The target is a pyrin domain-containing protein from Tetraodontiformes, the order of pufferfishes, and the sequence may cover just one domain of it: MTEQISKLLKDFLDELDDTMLREFKWYLGQHKERGSRPIQRSQLENTSRTETVDKLVQAYGAEGAVVTTVDVLYRMRLNDLATQLQNLRSTSA

The starting binder is a nanobody (VHH): QVQLQESGGGSVQAGGSLRLSCVASGSIDKIISEDWYRQAPGKQRELVAGINLFGRTRYGDFVKGRFTISRDNAKNTVYLQMDSLKPEDTAVYYCAATKFLRILLARTYWGHGTQVTVSS

Predicted structure:
Amino acid sequence: MTEQISKLLKDFLDELDDTMLREFKWYLGQHKERGSRPIQRSQLENTSRTETVDKLVQAYGAEGAVVTTVDVLYRMRLNDLATQLQNLRSTSA
Amino acid sequence: QVQLQESGGGSVQAGGSLRLSCVASGSIDKIISEDWYRQAPGKQRELVAGINLFGRTRYGDFVKGRFTISRDNAKNTVYLQMDSLKPEDTAVYYCAATKFLRILLARTYWGHGTQVTVSS
């Protein structure tokens, strides 16, 4: 489960070029949960896509990493990617 | 690229139970959901149950708690436990798996189906 989610998140980060990955990390280091920032920007400096996913999962848990990634992608205005990832969390009623 | 094989179909009397299995093989590493559908003659194919990669399940309205979907990741197998079967459950049951080919492109693969027949 966690490994499958990590691979999924890695695939989404692979859609980002290096400039976009830098922007992703900037928003990620800014992201707050319950008034705190679980990941500081210094922790993301020079991280690979894989290392960035590891930080996400470590800080937020597997499902929390997905939720956080969706939020950051929306902030970047990458709405197609964000919506696709968000839809994987739900099943239609 | 993904092969799905259903088993467990057959004939039972109303009120009986069956357990369907679907084994996935091939390039299965990016499957994001697995579903059971059914199709009776002259009717449209309809969702019976689904399970996503988070383990969240969904059911068609007609199921009303009678069926349970589950997954064994170690065996790459999805199950459909069907209890309290009714004659209207008679159909061919299809396993389906949806996989990303790439992030904005998904494809659904289908099994060949297994017949379920419920006699009154």
């Amino acid at each position: 489960m966690t490994e499958q989610i990590s691979k999924l998140l890695k695939d989404f980060l692979d859609e980002l070029d290096d400039t976009m990955l830098r922007e992703f990390k900037w928003y990620l280091g800014q992201h707050k949960e319950r008034g705190s920032r679980p990941i500081q920007r210094s922790q993301l400096e020079n991280t690979s896509r894989t290392e960035t996913v590891d930080k996400l999962v470590q800080a937020y848990g597997a499902e929390g990493a997905v939720v956080t990634t969706v939020d950051v992608l929306y902030r970047m205005r990458l709405n197609d990617l964000a919506t696709q990832l968000q839809n994987l969390r739900s099943t239609s009623a | 690229q993904v092969q799905l094989q259903e088993s467990g179909g057959g004939s039972v009397q109303a009120g009986g139970s069956l357990r369907l299995s679907c084994v996935a093989s091939g390039s299965i590493d990016k499957i994001i959901s697995e579903d059971w559908y059914r199709q009776a003659p002259g009717k449209q194919r309809e969702l019976v149950a689904g399970i996503n990669l988070f383990g969240r399940t969904r059911y068609g309205d007609f199921v009303k708690g009678r069926f349970t979907i589950s997954r064994d990741n170690a065996k790459n197998t999805v199950y459909l436990q069907m209890d309290s079967l009714k004659p209207e459950d008679t159909a061919v049951y299809y396993c389906a798996a949806t996989k990303f080919l790439r992030i904005l492109l998904a494809r659904t693969y289908w099994g060949h189906g297994t017949q379920v027949t419920v006699s009154s």

The site is mostly helical. It includes a stretch of the target from Gln4 to Glu15, Glu63 and Val66, and a later stretch from Asp80 to Arg89, along with loop residues Met1 and Ser90 to Ala93. Numbering runs sequentially along each chain and follows no antibody scheme.

Nothing here is measured: the structures are computed, and every effect on binding reflects how a structure prediction model rates the interface. Each mutant carries one or more swaps in the nanobody and is compared with the parent, the best design up to that point. The first parent is the starting nanobody, which has no reliable placement on the target, so its contacts are unknown.

The first mutant is I32L, in CDR1, where the original Ile32 has no assignable partner. It ranks lower than the parent and is dropped. Its placement is also uncertain, so contacts cannot explain the result. Leucine matches isoleucine in size but branches farther from the backbone, which suggests that shape matters here.

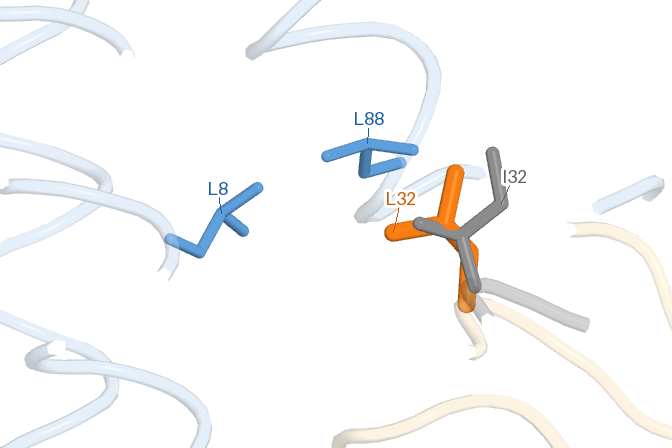
The I32L swap near target Leu8 and Leu88, with the old side chain in gray, the new one in orange and target residues in blue. In every panel, a dashed line is a polar contact in that particular model; the text counts only contacts that most of the models share.

L53I makes the opposite exchange in CDR2, at a leucine whose contacts are likewise unknown. The calculation rates it about level with the parent, which stays. No dependable pose emerges, and moving the branch point seems to matter little in this setting.

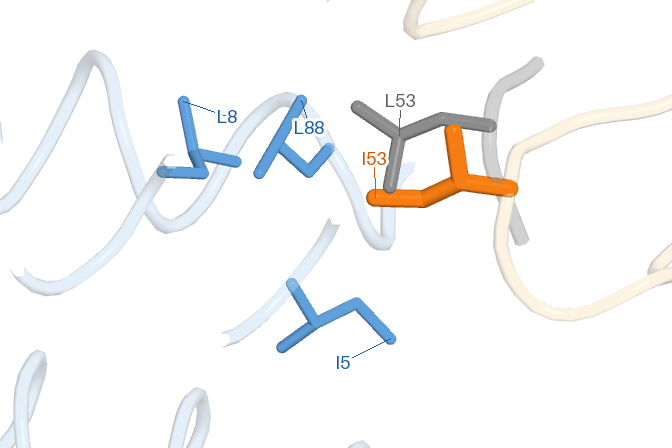
The L53I swap with target Ile5, Leu8 and Leu88.

N52I replaces the small polar amide of CDR2's Asn52, which has no established partner, with a branched hydrocarbon. The swap is predicted to diminish binding and is not kept. The mutant's position on the target is unresolved. Losing a hydrogen-bonding side chain is one possible cost.

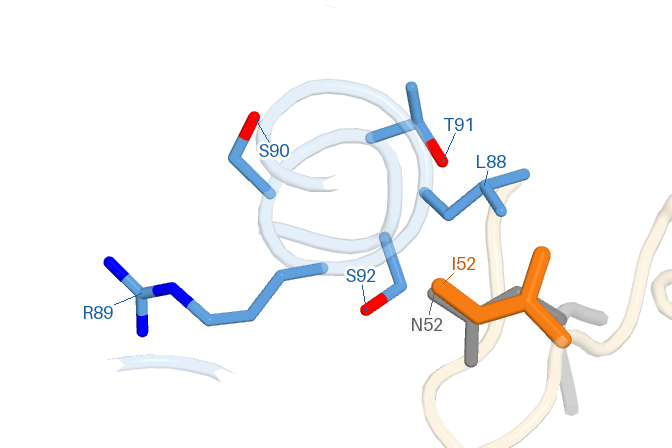
The N52I swap beside target residues Leu88 to Ser92.

F54Y and R58T in CDR2 come together with L105N in CDR3, all at residues without defined contacts. This mutant is inferior by the score. It adds a hydroxyl to a ring, removes a positive charge and makes a leucine polar, but with no trustworthy pose the loss cannot be traced to any of these.

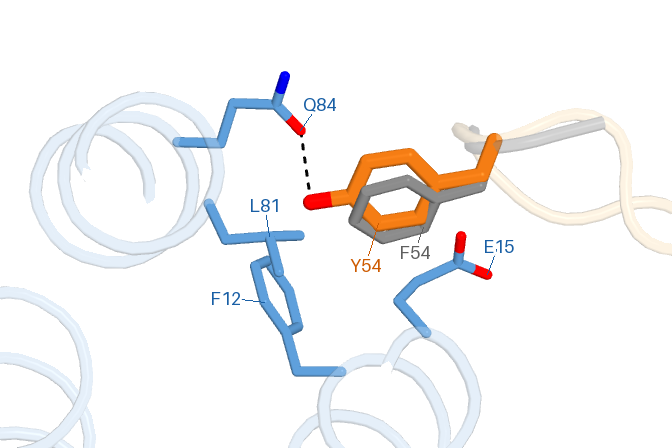
F54Y with target Phe12, Glu15, Leu81 and Gln84, the old binder laid onto the new pose.

F54L, I103K and L105Y change three hydrophobic residues of unknown placement, the first in CDR2 and the others in CDR3. The calculation disfavors the set. Docking remains uncertain. Either the lost ring at 54 or the new charge at 103 could be costly, and the tyrosine cannot be cleared.

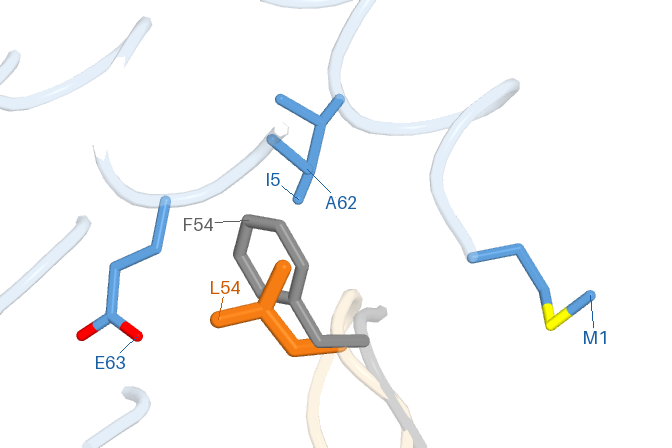
F54L with target Met1, Ile5, Ala62 and Glu63, the old binder laid onto the new pose.

N52A, R56L and T57I turn polar or charged CDR2 residues, none with a known partner, into nonpolar ones. The mutant ranks below the parent and still has no settled orientation. A greasier loop is apparently not enough, perhaps because some of those polar groups are useful.

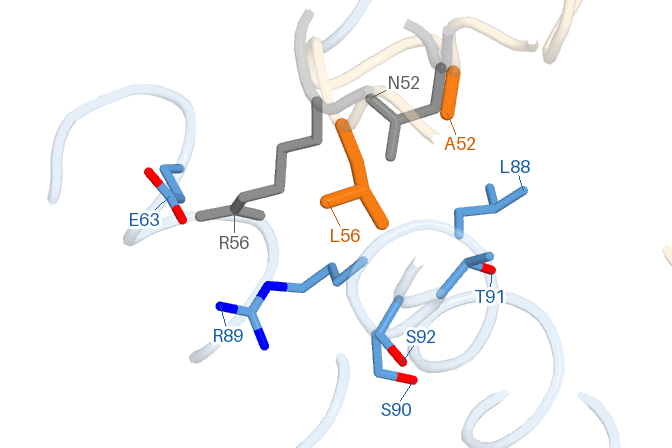
R56L and N52A with target Glu63 and Leu88 to Ser92.

F54I and F100I put isoleucine in place of a phenylalanine in CDR2 and another in CDR3, both with undetermined contacts. Predicted binding diminishes, and the parent stands. Flat rings give way to smaller, branched side chains, though the uncertain model cannot show which site suffers.

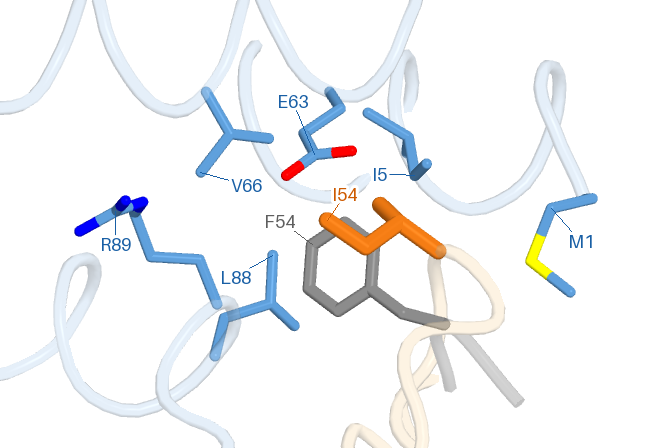
F54I among target Met1, Ile5, Glu63, Val66, Leu88 and Arg89.

The next mutant combines F54A, R58L and I103L, again at residues whose partners are undefined. It is disfavored by the calculation and yields no usable contacts. Every mutant lacking Phe54 has so far ranked lower, which hints that the ring is useful, but each has carried other swaps too.

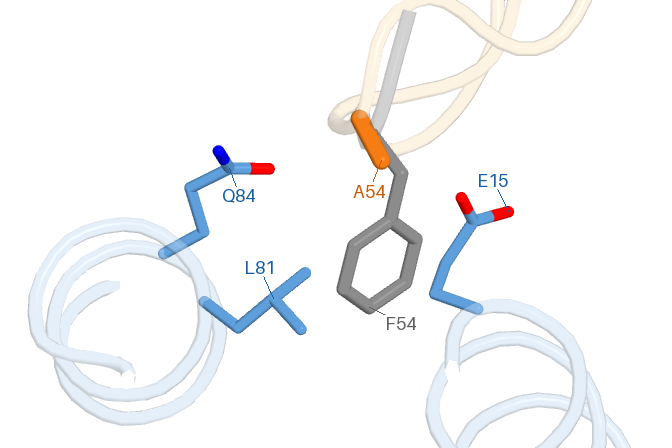
F54A with target Glu15, Leu81 and Gln84, the old binder laid onto the new pose.

L104I and L105H alter neighboring CDR3 leucines that have no assigned contacts. By the score, the pair is inferior to the parent. One swap shifts a branch and the other brings in a polar ring. The pose is too doubtful to separate their effects.

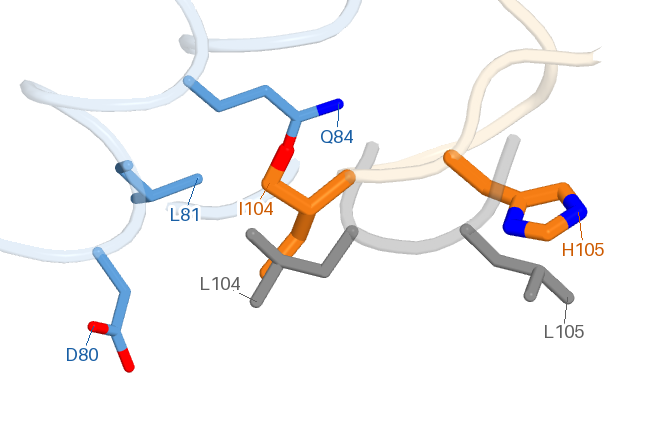
L104I and L105H near target Asp80, Leu81 and Gln84.

N52P, L53Q and F100R constrain the CDR2 backbone and make two hydrophobic positions polar or charged, all where the parent's contacts are unknown. The combination is predicted to diminish binding and is discarded. No firm placement appears, so a loss of nonpolar surface is only a guess at the cause.

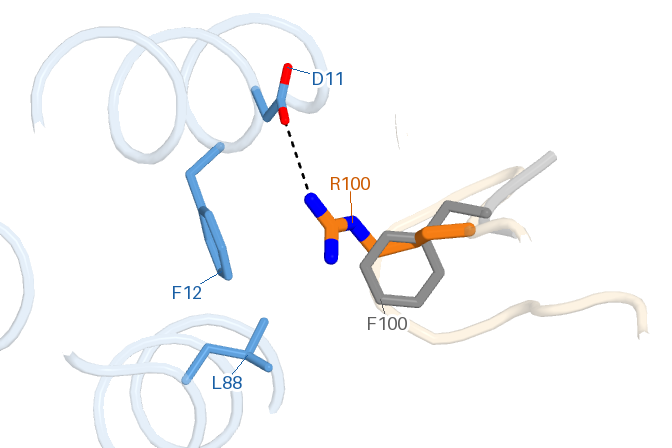
F100R with target Asp11, Phe12 and Leu88, the old binder laid onto the new pose.

L53F, G55S and T57K add a ring, a hydroxyl and a positive charge to CDR2, at positions with no identified partners. The ranking is essentially unchanged, and the parent is retained. The mutant is no more clearly docked. These swaps may be tolerated, or their effects may cancel.

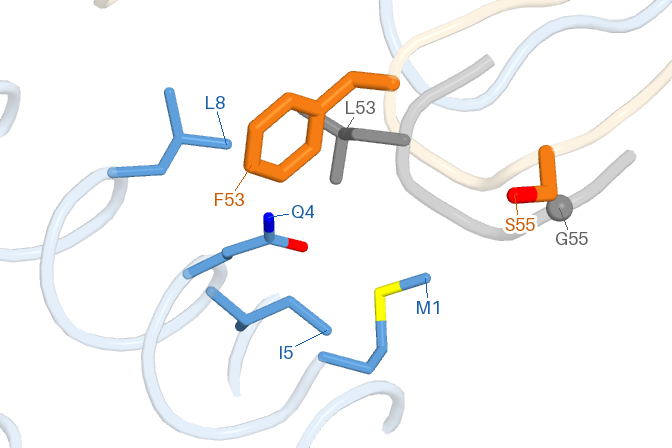
L53F and G55S with target Met1, Gln4, Ile5 and Leu8.

N52M and L53S in CDR2 are joined by L104Y in CDR3, with the old residues' contacts again undetermined. This one ranks lower. The swaps reverse the polar and nonpolar pattern at 52 and 53 and put a phenol at 104, but no credible pose shows which change matters.

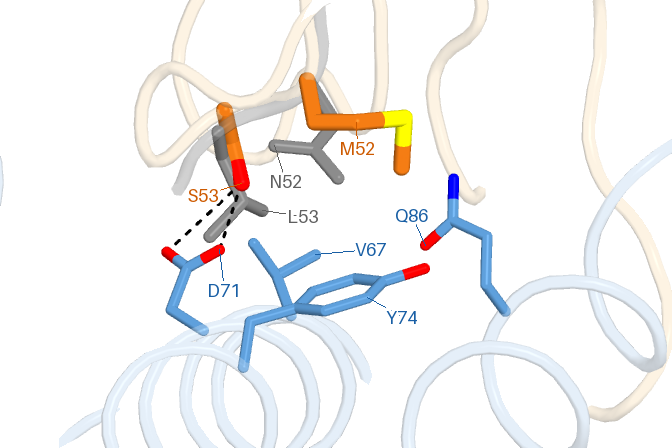
N52M and L53S with target Val67, Asp71, Tyr74 and Gln86, the old binder laid onto the new pose.

N52Y, L53F and F100M bring two rings into CDR2 and exchange a CDR3 ring for a flexible chain, at residues with no known contacts. The calculation disfavors the mutant, whose placement stays ambiguous. Since L53F also appeared in a neutral mutant, suspicion leans toward the other two swaps.

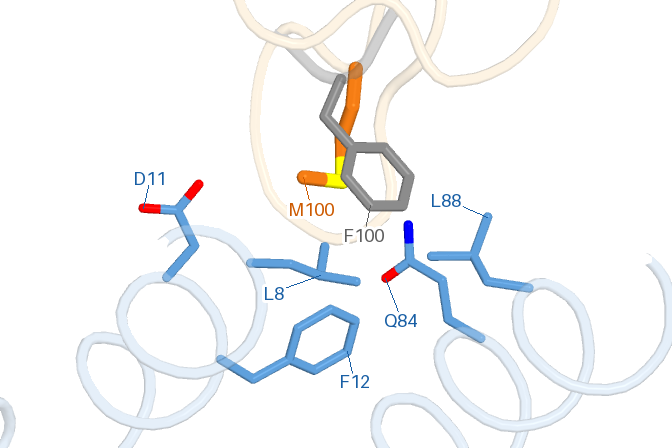
F100M with target Leu8, Asp11, Phe12, Gln84 and Leu88.

I103L and A106T are modest CDR3 changes at residues without assigned partners. The score shows no appreciable difference, so the starting nanobody remains the parent. There are still no reliable contacts to interpret, although leucine at 103 seems tolerable in this pairing.

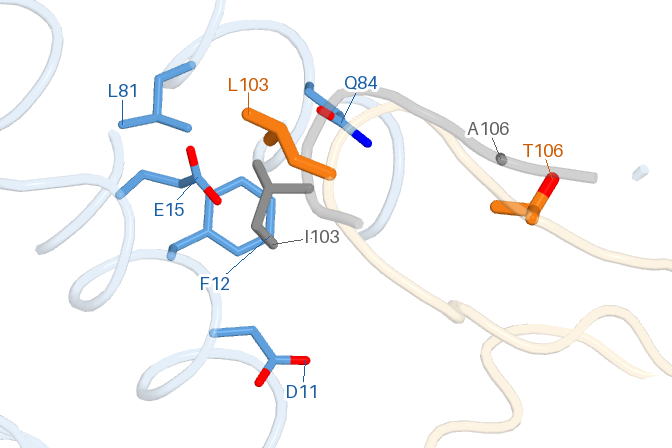
I103L and A106T with target Asp11, Phe12, Glu15, Leu81 and Gln84.

N52D, F100L and L104F add a negative charge to CDR2 and trade the places of a phenylalanine and a leucine in CDR3, all where the old contacts are unknown. The modelled interface improves, and this mutant becomes the parent.

A credible pose now appears. The nanobody's Leu100 rests against target Leu88, and its Phe104 lies against target Asp80, Leu81 and Gln84. Asp52 only grazes target Met1, Arg89 and Thr91. The CDR3 pair plausibly helps by fitting nonpolar side chains to the target's exposed leucines, but no swap is isolated. Earlier mutants with Ile, Arg or Met at 100, or Ile or Tyr at 104, ranked lower amid other changes, so hydrophobicity alone may not be the explanation.

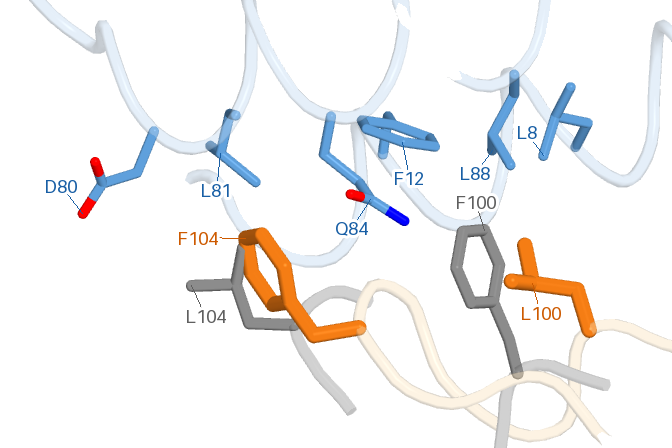
F100L and L104F with target Leu8, Phe12, Asp80, Leu81, Gln84 and Leu88.

I103P changes a CDR3 residue that sits against target Asp11, Phe12 and Glu15 and hydrogen-bonds through its backbone to target Gln84. The swap is predicted to boost binding and is carried forward.

Pro103 keeps all those contacts and also reaches target Leu81. Having no backbone NH, it presumably makes the hydrogen bond through its carbonyl. CDR1 gains as well: Lys30 now meets target Lys7 and Leu8, and Ile32 meets target Leu8. The proline ring may hold CDR3 in a shape that lets the nanobody seat more closely. That would be consistent with flexible leucine bringing no gain here in earlier combinations.

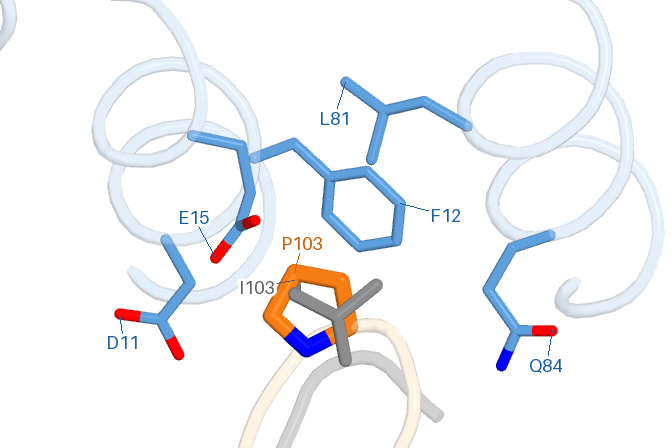
I103P with target Asp11, Phe12, Glu15, Leu81 and Gln84.

D52N and L53V are adjacent swaps in CDR2, the first restoring the starting residue. In the parent, Asp52 merely brushes target Leu88, Arg89 and Ser90, while Leu53 leans on target Ile5. The mutant is far superior by the score and takes over as parent.

Asn52 forms a hydrogen bond to the backbone of target Ser90, and Val53 keeps the contact with target Ile5. An amide can donate a hydrogen bond to a backbone carbonyl, which a charged aspartate cannot, and the smaller valine may let the loop settle closer. Either or both could account for the gain. A useful amide would also fit the lower ranks of mutants with Ile, Ala, Pro, Met or Tyr at 52.

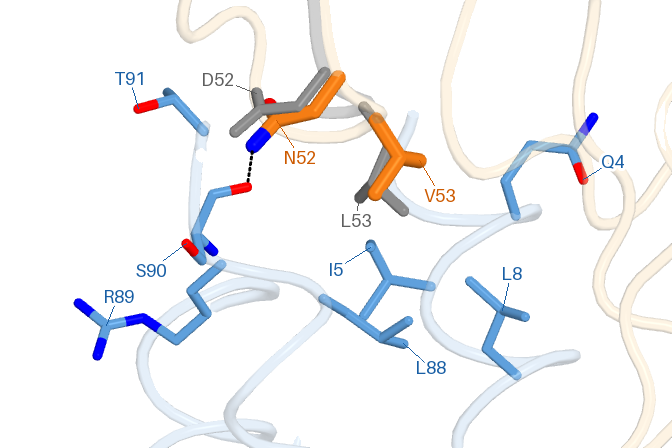
L53V and D52N with target Gln4, Ile5, Leu8 and Leu88 to Thr91.

R56V, T57Y and R58E rewrite the next part of CDR2. Arg56 makes a salt bridge with target Glu63 and lies against target Thr91, though it is close to the like charge of target Arg89. Thr57 has only a glancing contact with target Thr91. Arg58 hydrogen-bonds to that threonine's backbone and rests on both it and target Ala93. The modelled interface deteriorates sharply, and the parent is kept.

Val56 loses the salt bridge and, like Tyr57, only skims target Thr91. Glu58 still contacts and hydrogen-bonds to that threonine, but the bond to its backbone and the contact with target Ala93 are gone. Val53 also comes away from target Ile5. Losing the arginines probably loosens the whole loop, outweighing any relief from repulsion by target Arg89, although the three swaps are not separated.

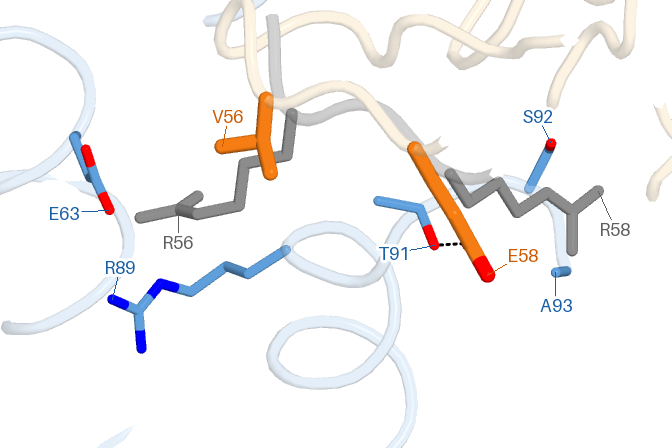
R58E and R56V with target Glu63, Arg89, Thr91, Ser92 and Ala93.

The best design overall carries L53V, F100L, I103P and L104F, with Asn52 restored. It ranks far above the start, and its interface is predicted with confidence: QVQLQESGGGSVQAGGSLRLSCVASGSIDKIISEDWYRQAPGKQRELVAGINVFGRTRYGDFVKGRFTISRDNAKNTVYLQMDSLKPEDTAVYYCAATKLLRPFLARTYWGHGTQVTVSS

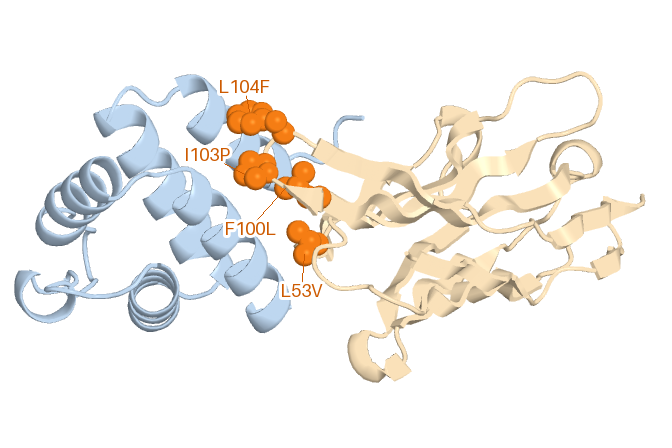
The final complex, with the target in pale blue, the binder in pale orange and the side chains that differ from the start as orange spheres.

For this target, the predictions favor a closely fitted nonpolar center with polar contacts around it. In CDR3, that means leucine at 100 against target Leu8, Phe12 and Leu88, proline at 103 beside target Phe12 and Leu81, and phenylalanine at 104 over target Asp80, Leu81 and Gln84. Ile32 in CDR1 covers target Leu8 and Leu88. In CDR2, compact Val53 meets target Ile5, and the Phe54 ring lies among target Ile5, Glu63, Val66, Leu88 and Arg89.

At the rim, the favored design uses the Asn52 amide to bond to the backbone of target Ser90, Arg56 to pair with target Glu63, and Arg58 to hold the backbone of target Thr91. Lys30, which is never varied, forms a salt bridge with target Asp11 and a backbone hydrogen bond to target Gln4.

The calculations argue against leucine at 32 and isoleucine at 52, each tested alone in the starting nanobody. With less certainty, because the swaps come in groups, they also argue against replacing Phe54, removing the CDR2 arginines, or putting a positive charge at 100 or 103.